# Minibinder design against a Marinobacter HigB toxin

An arginine on a helix marks one edge of this binding site, beside a stretch of β-sheet that carries both hydrophobic and polar side chains. The target is a HigB family toxin from a type II toxin-antitoxin system of Marinobacter, and the binder is a 64-residue miniprotein that meets it with two helices. All structures here are predicted, and every binding outcome is computed from them rather than measured.

Target sequence: MRLVGRERVSSSNIGDPSAQAWLSVWMSEISEAQWSSPCDLLDHYPSAQDQGNGMFLFSIGDRGLYLEVLISFSQKIACILHISESNES

Starting binder sequence: SAINSRELAARKIMSIIDKMMRYARMIKSGESKGSSKKSKKIKRRLQKKIAKLLNELAAVLAAQ

Modelled complex:
Amino acid sequence: MRLVGRERVSSSNIGDPSAQAWLSVWMSEISEAQWSSPCDLLDHYPSAQDQGNGMFLFSIGDRGLYLEVLISFSQKIACILHISESNES
Amino acid sequence: SAINSRELAARKIMSIIDKMMRYARMIKSGESKGSSKKSKKIKRRLQKKIAKLLNELAAVLAAQ
Repeated sequence: MRLVGRERVSSSNIGDPSAQAWLSVWMSEISEAQWSSPCDLLDHYPSAQDQGNGMFLFSIGDRGLYLEVLISFSQKIACILHISESNES
Repeated sequence: SAINSRELAARKIMSIIDKMMRYARMIKSGESKGSSKKSKKIKRRLQKKIAKLLNELAAVLAAQ
């Protein structure tokens, strides 16, 4: 898929090295992914949360942080929107 | 000229992402406030705005 918004990861200033490593792997995997549907995504990331309307939350490592991503399977585009804390939405 | 075009494309990409993020959050906020007939109509309108923005984004990326 075409990944856009990588700058939001770089500018997020996450101090946790394990979270940074997870994000680096995630960005590589999304960029190479050929998913046609949410089912394909969830097969690869079973813990991802389908929020509806193309929105997904990916748990970054240990549950303190979530990566908010908007995905168009028809356009093969994944957009990093935000990194949020999991203190419940 | 090419530098100018790349800077303009980068600014447009970030603007599109910001708009999509705002609309997606409006949809999520409307869902947590309940499910009324008016709220479903607003959600569909916001979904159409996101779809239009995704088409614009695809065009910008193809031009790179």

Mutations always refer to the binder. Each variant is compared with the parent sequence, meaning the best design up to that point.

## 1. M14Q/N55Q/L61A

The predicted interaction between the target and the M14Q/N55Q/L61A variant suffers. In the parent sequence, Met14 lies against target Arg8, Asn55 hydrogen-bonds to target Gln75, and Leu61 covers target Arg2, Val4 and Ile77. Alanine is probably too small to cover that patch, but the variant has no reliable pose and the three effects cannot be separated. The parent sequence stays.

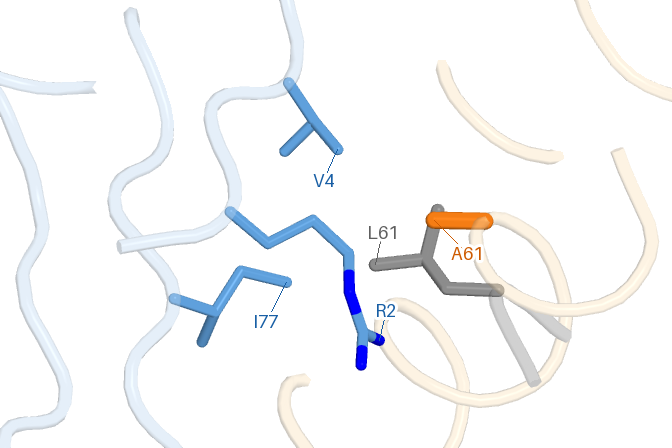
L61A beside target Arg2, Val4 and Ile77, with the old side chain in gray, the new one in orange and target residues in blue. The close-ups each come from a single predicted structure, whose polar contacts are dashed; the text follows the consensus of the predictions, so the two can differ.

## 2. E31L/A58G

The E31L/A58G variant, modelled with the target, is seemingly a weaker binder and is dropped. Its placement is uncertain, so any explanation rests on chemistry. Leucine cannot make Glu31's hydrogen bond to target Asn53. Ala58 only grazes target Gln75 and Ile77, but glycine there may loosen the binder's second helix.

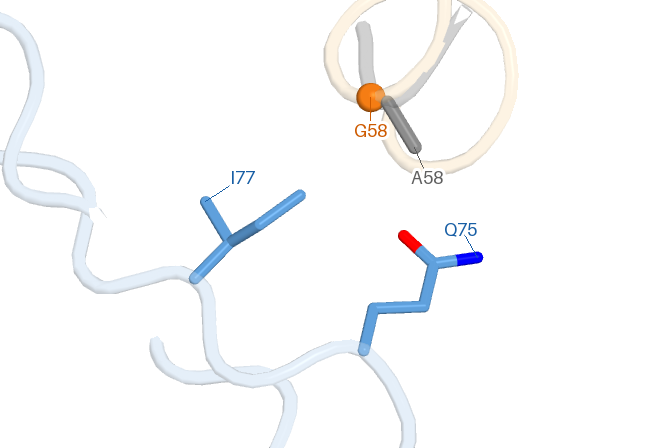
A58G with target Gln75 and Ile77.

## 3. A62L

The computed effect of A62L on binding, judged against the parent sequence, is about neutral. Near the binder's C-terminus, alanine and leucine both just brush target Arg2, so the extra carbons apparently find little to cover. Ala62 is retained.

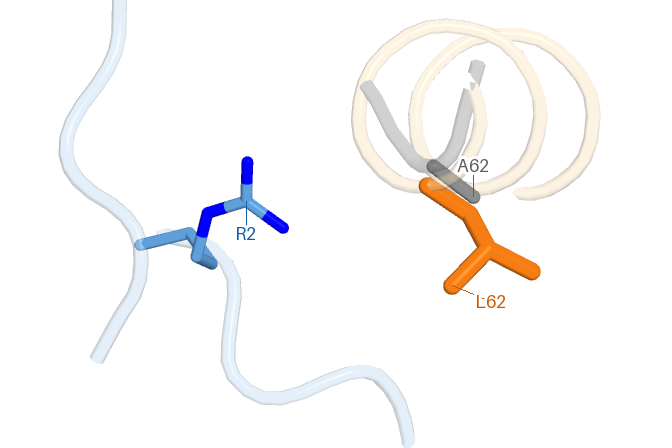
A62L with target Arg2.

## 4. R25K/N55D/L61F

R25K/N55D/L61F is worth a look because it is predicted to impair binding severely. It alters Arg25, which forms a salt bridge with target Glu68, along with Asn55 and Leu61 on the second helix. Lysine keeps the charge and phenylalanine the hydrophobicity, but their shapes may fit less well. No dependable pose is available to check this, and the variant is discarded.

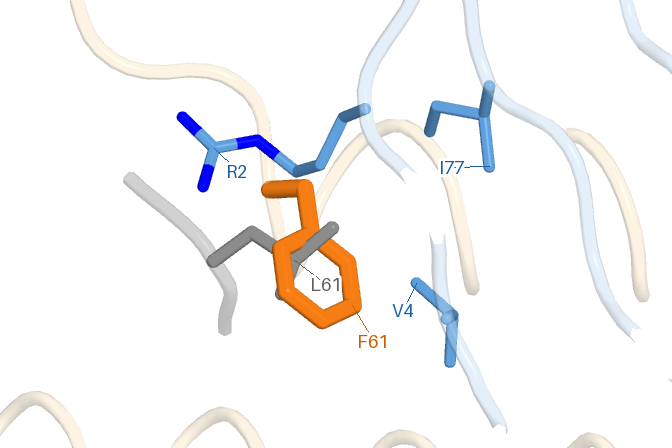
L61F with target Arg2, Val4 and Ile77.

## 5. Q47H/L61Q

For Q47H/L61Q, the model gives greatly impaired binding, and the parent sequence stands. Binder Gln47 had rested against target Asn53 and hydrogen-bonded to it, a geometry that histidine may not reproduce. Gln61 would bring a polar amide to the target's hydrophobic Val4 and Ile77. Either could contribute, and the variant cannot be placed with confidence.

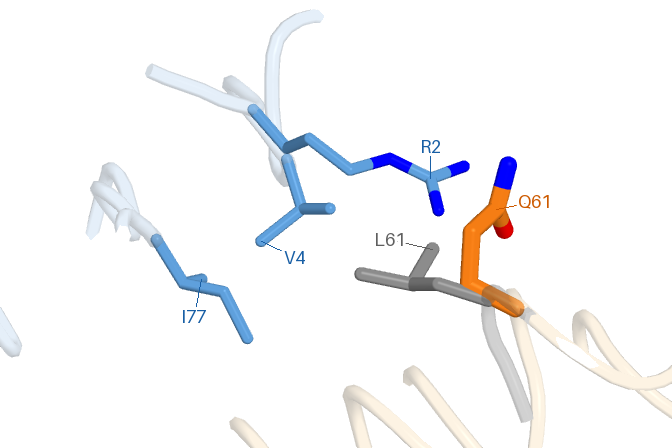
L61Q laid onto the parent sequence's pose, with target Arg2, Val4 and Ile77.

## 6. R25N/E31D/L54A

With R25N/E31D/L54A, the modelled interaction suffers heavily, and none of the mutations is kept. All three side chains become shorter. Asn25 lacks the charge to pair with target Glu68, Asp31 may fall short of target Asn53, and Ala54 gives up the bulk that met target Ser72. These are inferences, since the complex is poorly defined.

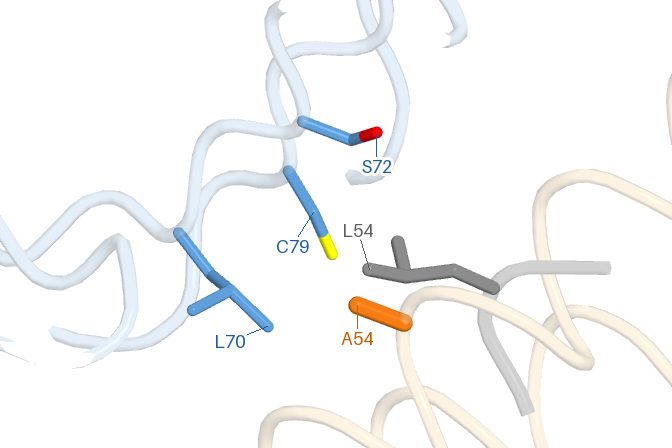
L54A with target Leu70, Ser72 and Cys79.

## 7. M21Q/L57A

Modelled in complex, M21Q/L57A appears to be a much weaker binder and is set aside. In the parent sequence, Met21 sits on target Leu81, while Leu57 lightly touches target Val4, Ile77 and Cys79. The variant finds no settled position, plausibly because both helices lose hydrophobic surface facing the sheet.

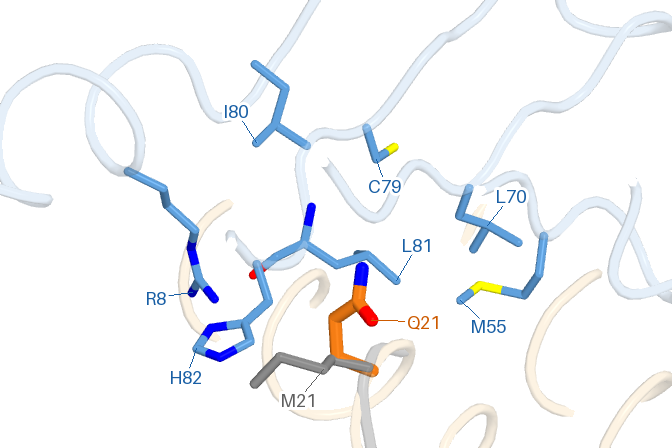
M21Q laid onto the parent sequence's pose, with target residues including Leu70, Leu81 and His82.

## 8. N55D

The predicted effect of N55D is a reduction in binding, so Asn55 stays. Aspartate has nearly the same shape as asparagine, but it is charged and cannot donate a hydrogen bond, which may spoil the pairing with target Gln75. The pose is too uncertain to confirm this. The loss is smaller than in variant 4, suggesting that R25K, L61F or both add to the damage there.

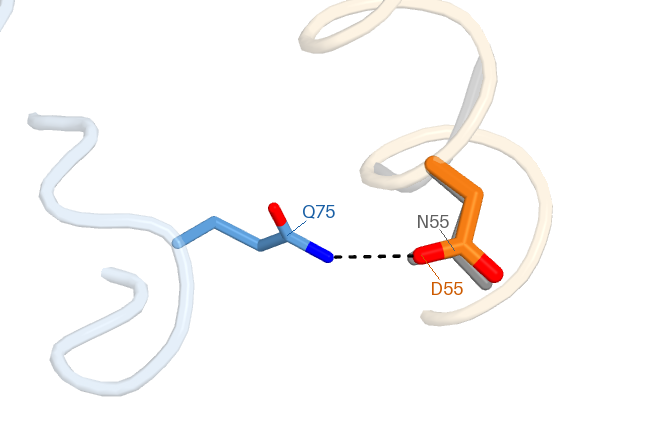
N55D with target Gln75.

## 9. L54Q/N55L/A58S

L54Q/N55L/A58S deserves a look because it sharply impairs computed binding. The second helix gains polar groups at positions 54 and 58, near the target's sheet, and loses the amide at 55 that bonded to target Gln75. This reversal of polarity probably mismatches the surface, though there is no trustworthy pose to inspect. The parent sequence is unchanged.

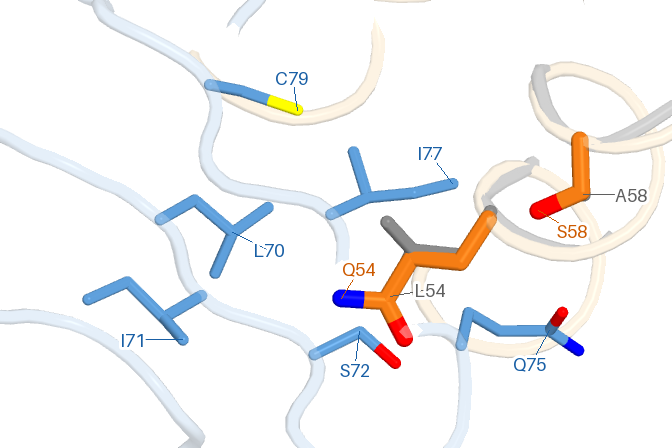
L54Q/A58S laid onto the parent sequence's pose, with target Leu70, Ile71, Ser72, Gln75, Ile77 and Cys79.

## 10. L54F

For L54F, the model gives greatly improved binding. Where leucine leaned on target Ser72, phenylalanine spreads across target Leu70, Ile71, Ser72, Ile77 and Cys79. The broad, flat ring seems to fill a largely hydrophobic patch that leucine left partly open. Binder Ala24 eases away from target Met55, a loss that is evidently outweighed. L54F joins the parent sequence.

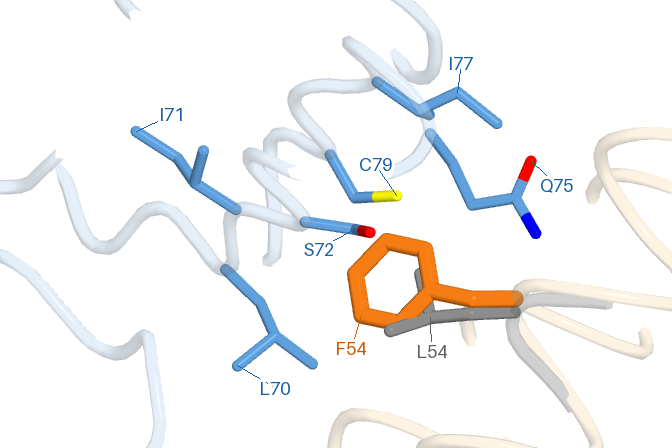
L54F with target Leu70, Ile71, Ser72, Gln75, Ile77 and Cys79.

## 11. D18A

The predicted interaction between the target and the D18A variant is essentially unaffected. Asp18 forms a salt bridge with target Arg8, which alanine hardly reaches. A surface ion pair may contribute little because water solvates both partners well when they are apart. Asp18 remains.

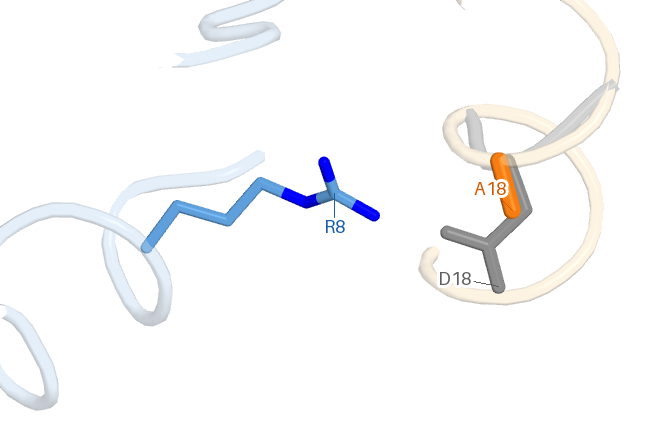
D18A with target Arg8.

## 12. M20F

The M20F variant, as modelled, seems no different as a binder. On the first helix, Phe20 keeps methionine's contacts with target Leu70 and Cys79 and also reaches target Leu81. The contacts do not explain why this brings no gain. Met20 is kept.

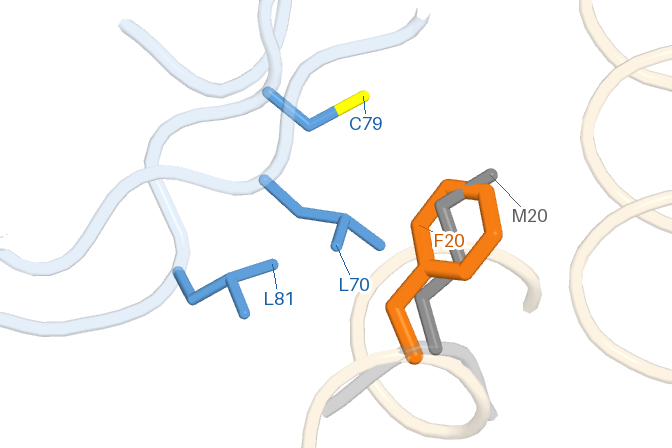
M20F with target Leu70, Cys79 and Leu81.

## 13. M21Y/A24V

The computed effect of M21Y/A24V on binding is an improvement, and both mutations are carried forward. Tyr21 holds methionine's place on target Leu81 and extends to target His82. Val24 nestles against target Met55, Leu70 and Leu81, where alanine only skimmed Met55.

Binder Arg25 loses its salt bridge to target Glu68, and binder Glu31 its hydrogen bond to target Asn53. Fuller packing on the sheet apparently more than compensates, although neither mutation is tested alone.

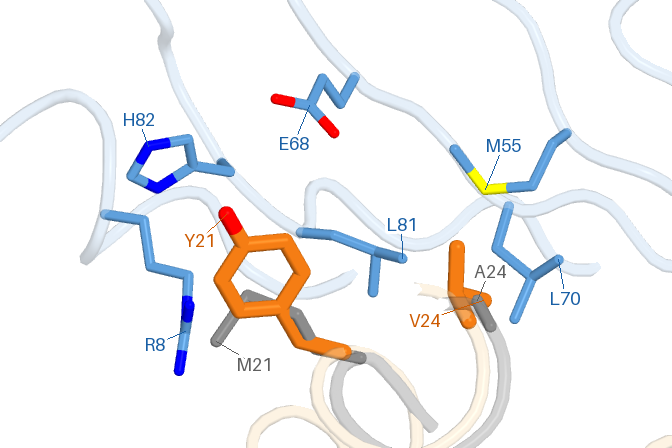
M21Y/A24V with target Arg8, Met55, Glu68, Leu70, Leu81 and His82.

## 14. I3L/M14D/G30V

I3L/M14D/G30V is worth a look because it is predicted to improve binding. Met14 had lain against target Glu7 and Arg8, whereas Asp14 engages Arg8 through a salt bridge and a backbone hydrogen bond. Binder Glu31 also regains its bond to target Asn53.

Charge pairing is a plausible cause. Binder positions 3 and 30 make no lasting target contact before or after, but indirect effects from them cannot be excluded. All three mutations enter the parent sequence.

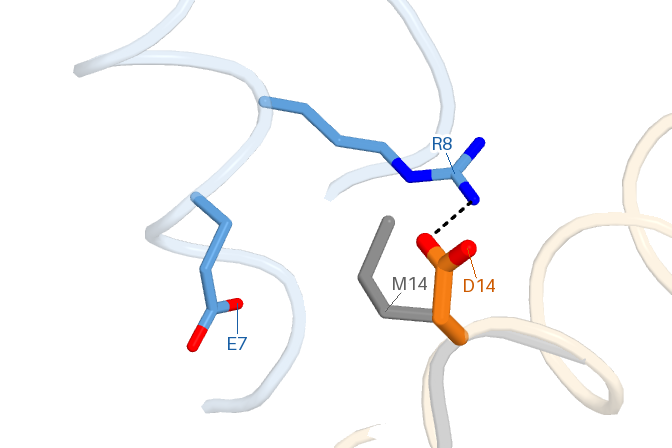
M14D with target Glu7 and Arg8.

## 15. D18K/F54K/A58Q

The model's result for D18K/F54K/A58Q is severely impaired binding, and the variant is dropped. Of the target patch that Phe54 covered, Lys54 retains only Leu70. Lys18 replaces the salt bridge to target Arg8 with a like charge. Binder Ile13 and Val24 also slip off target Val4 and Leu70 respectively, and Asp14 loses its backbone bond to target Arg8.

Other contacts appear. Gln58 hydrogen-bonds to target Gln75 and lies against target Ile77, while binder Ile17 and Met20 reach target Cys79 and Leu81 respectively. These gains do not offset the losses. Given variants 10 and 11, the missing ring probably costs more than the missing salt bridge, though repulsion from Lys18 may contribute.

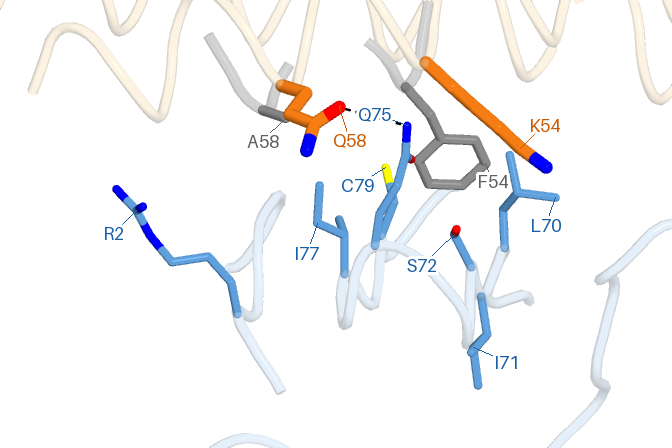
F54K/A58Q with target Arg2, Leu70, Ile71, Ser72, Gln75, Ile77 and Cys79.

## 16. I17V/E31K/A58V

With I17V/E31K/A58V, the predicted interaction suffers greatly, and the parent sequence stands. Ile17 had fitted among target Val4, Arg8 and Leu81, but the shorter valine only brushes Val4. Lys31 loses hold of target Asn53, while Val58 presses against target Ser72, Gln75 and Ile77.

The binder shifts. Its Tyr21 now meets target Arg8 and the backbone of target Ile80, and its Val24 meets target His82. Meanwhile, Asp14 loses its bonds to target Arg8, and Ile13 leaves target Val4. Less bulk on one helix and more on the other may tilt the binder, but no single mutation can be blamed.

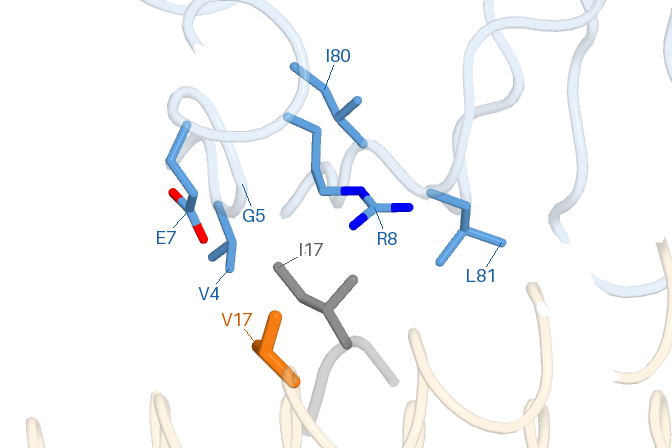
I17V with target Val4, Gly5, Glu7, Arg8, Ile80 and Leu81.

## What the target wants from a binder

The best design is variant 14, which carries I3L/M14D/M21Y/A24V/G30V/L54F relative to the start and is predicted to bind far better.

Final binder sequence: SALNSRELAARKIDSIIDKMYRYVRMIKSVESKGSSKKSKKIKRRLQKKIAKLFNELAAVLAAQ

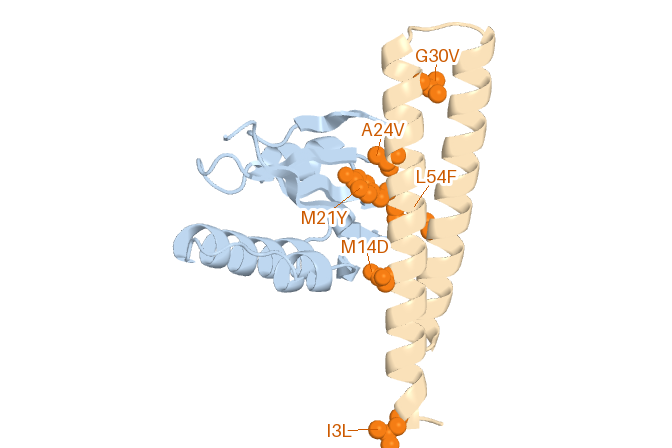
The final complex, with the target in pale blue, the binder in pale orange and side chains that differ from the start as orange spheres.

The predictions favor broad hydrophobic coverage of the target's sheet. The clearest preference is phenylalanine at binder position 54, over target Leu70, Ile77 and Cys79. Tyr21 and Val24 are favored as a pair around target Met55, Leu81 and His82, and binder position 20 accepts methionine or phenylalanine. The binder's aliphatic Ile13, Ile17, Leu57 and Leu61 complete the cover around target Val4.

At the rim, the predictions favor a neutral asparagine at binder position 55, facing target Gln75. Aspartate at 14 appears to suit target Arg8, although it is never tested alone, while the salt bridge from position 18 is dispensable in the one direct test. Binder Lys28 pairs with target Gln51 and Glu68, and binder Glu31 and Gln47 with target Asn53.

The predictions argue against aspartate at binder position 55. Less directly, since the evidence comes from combined mutations, they also disfavor small or polar residues at 54, glutamine at 21, shorter side chains at 17 and 57, and replacing Leu61 or Ala58.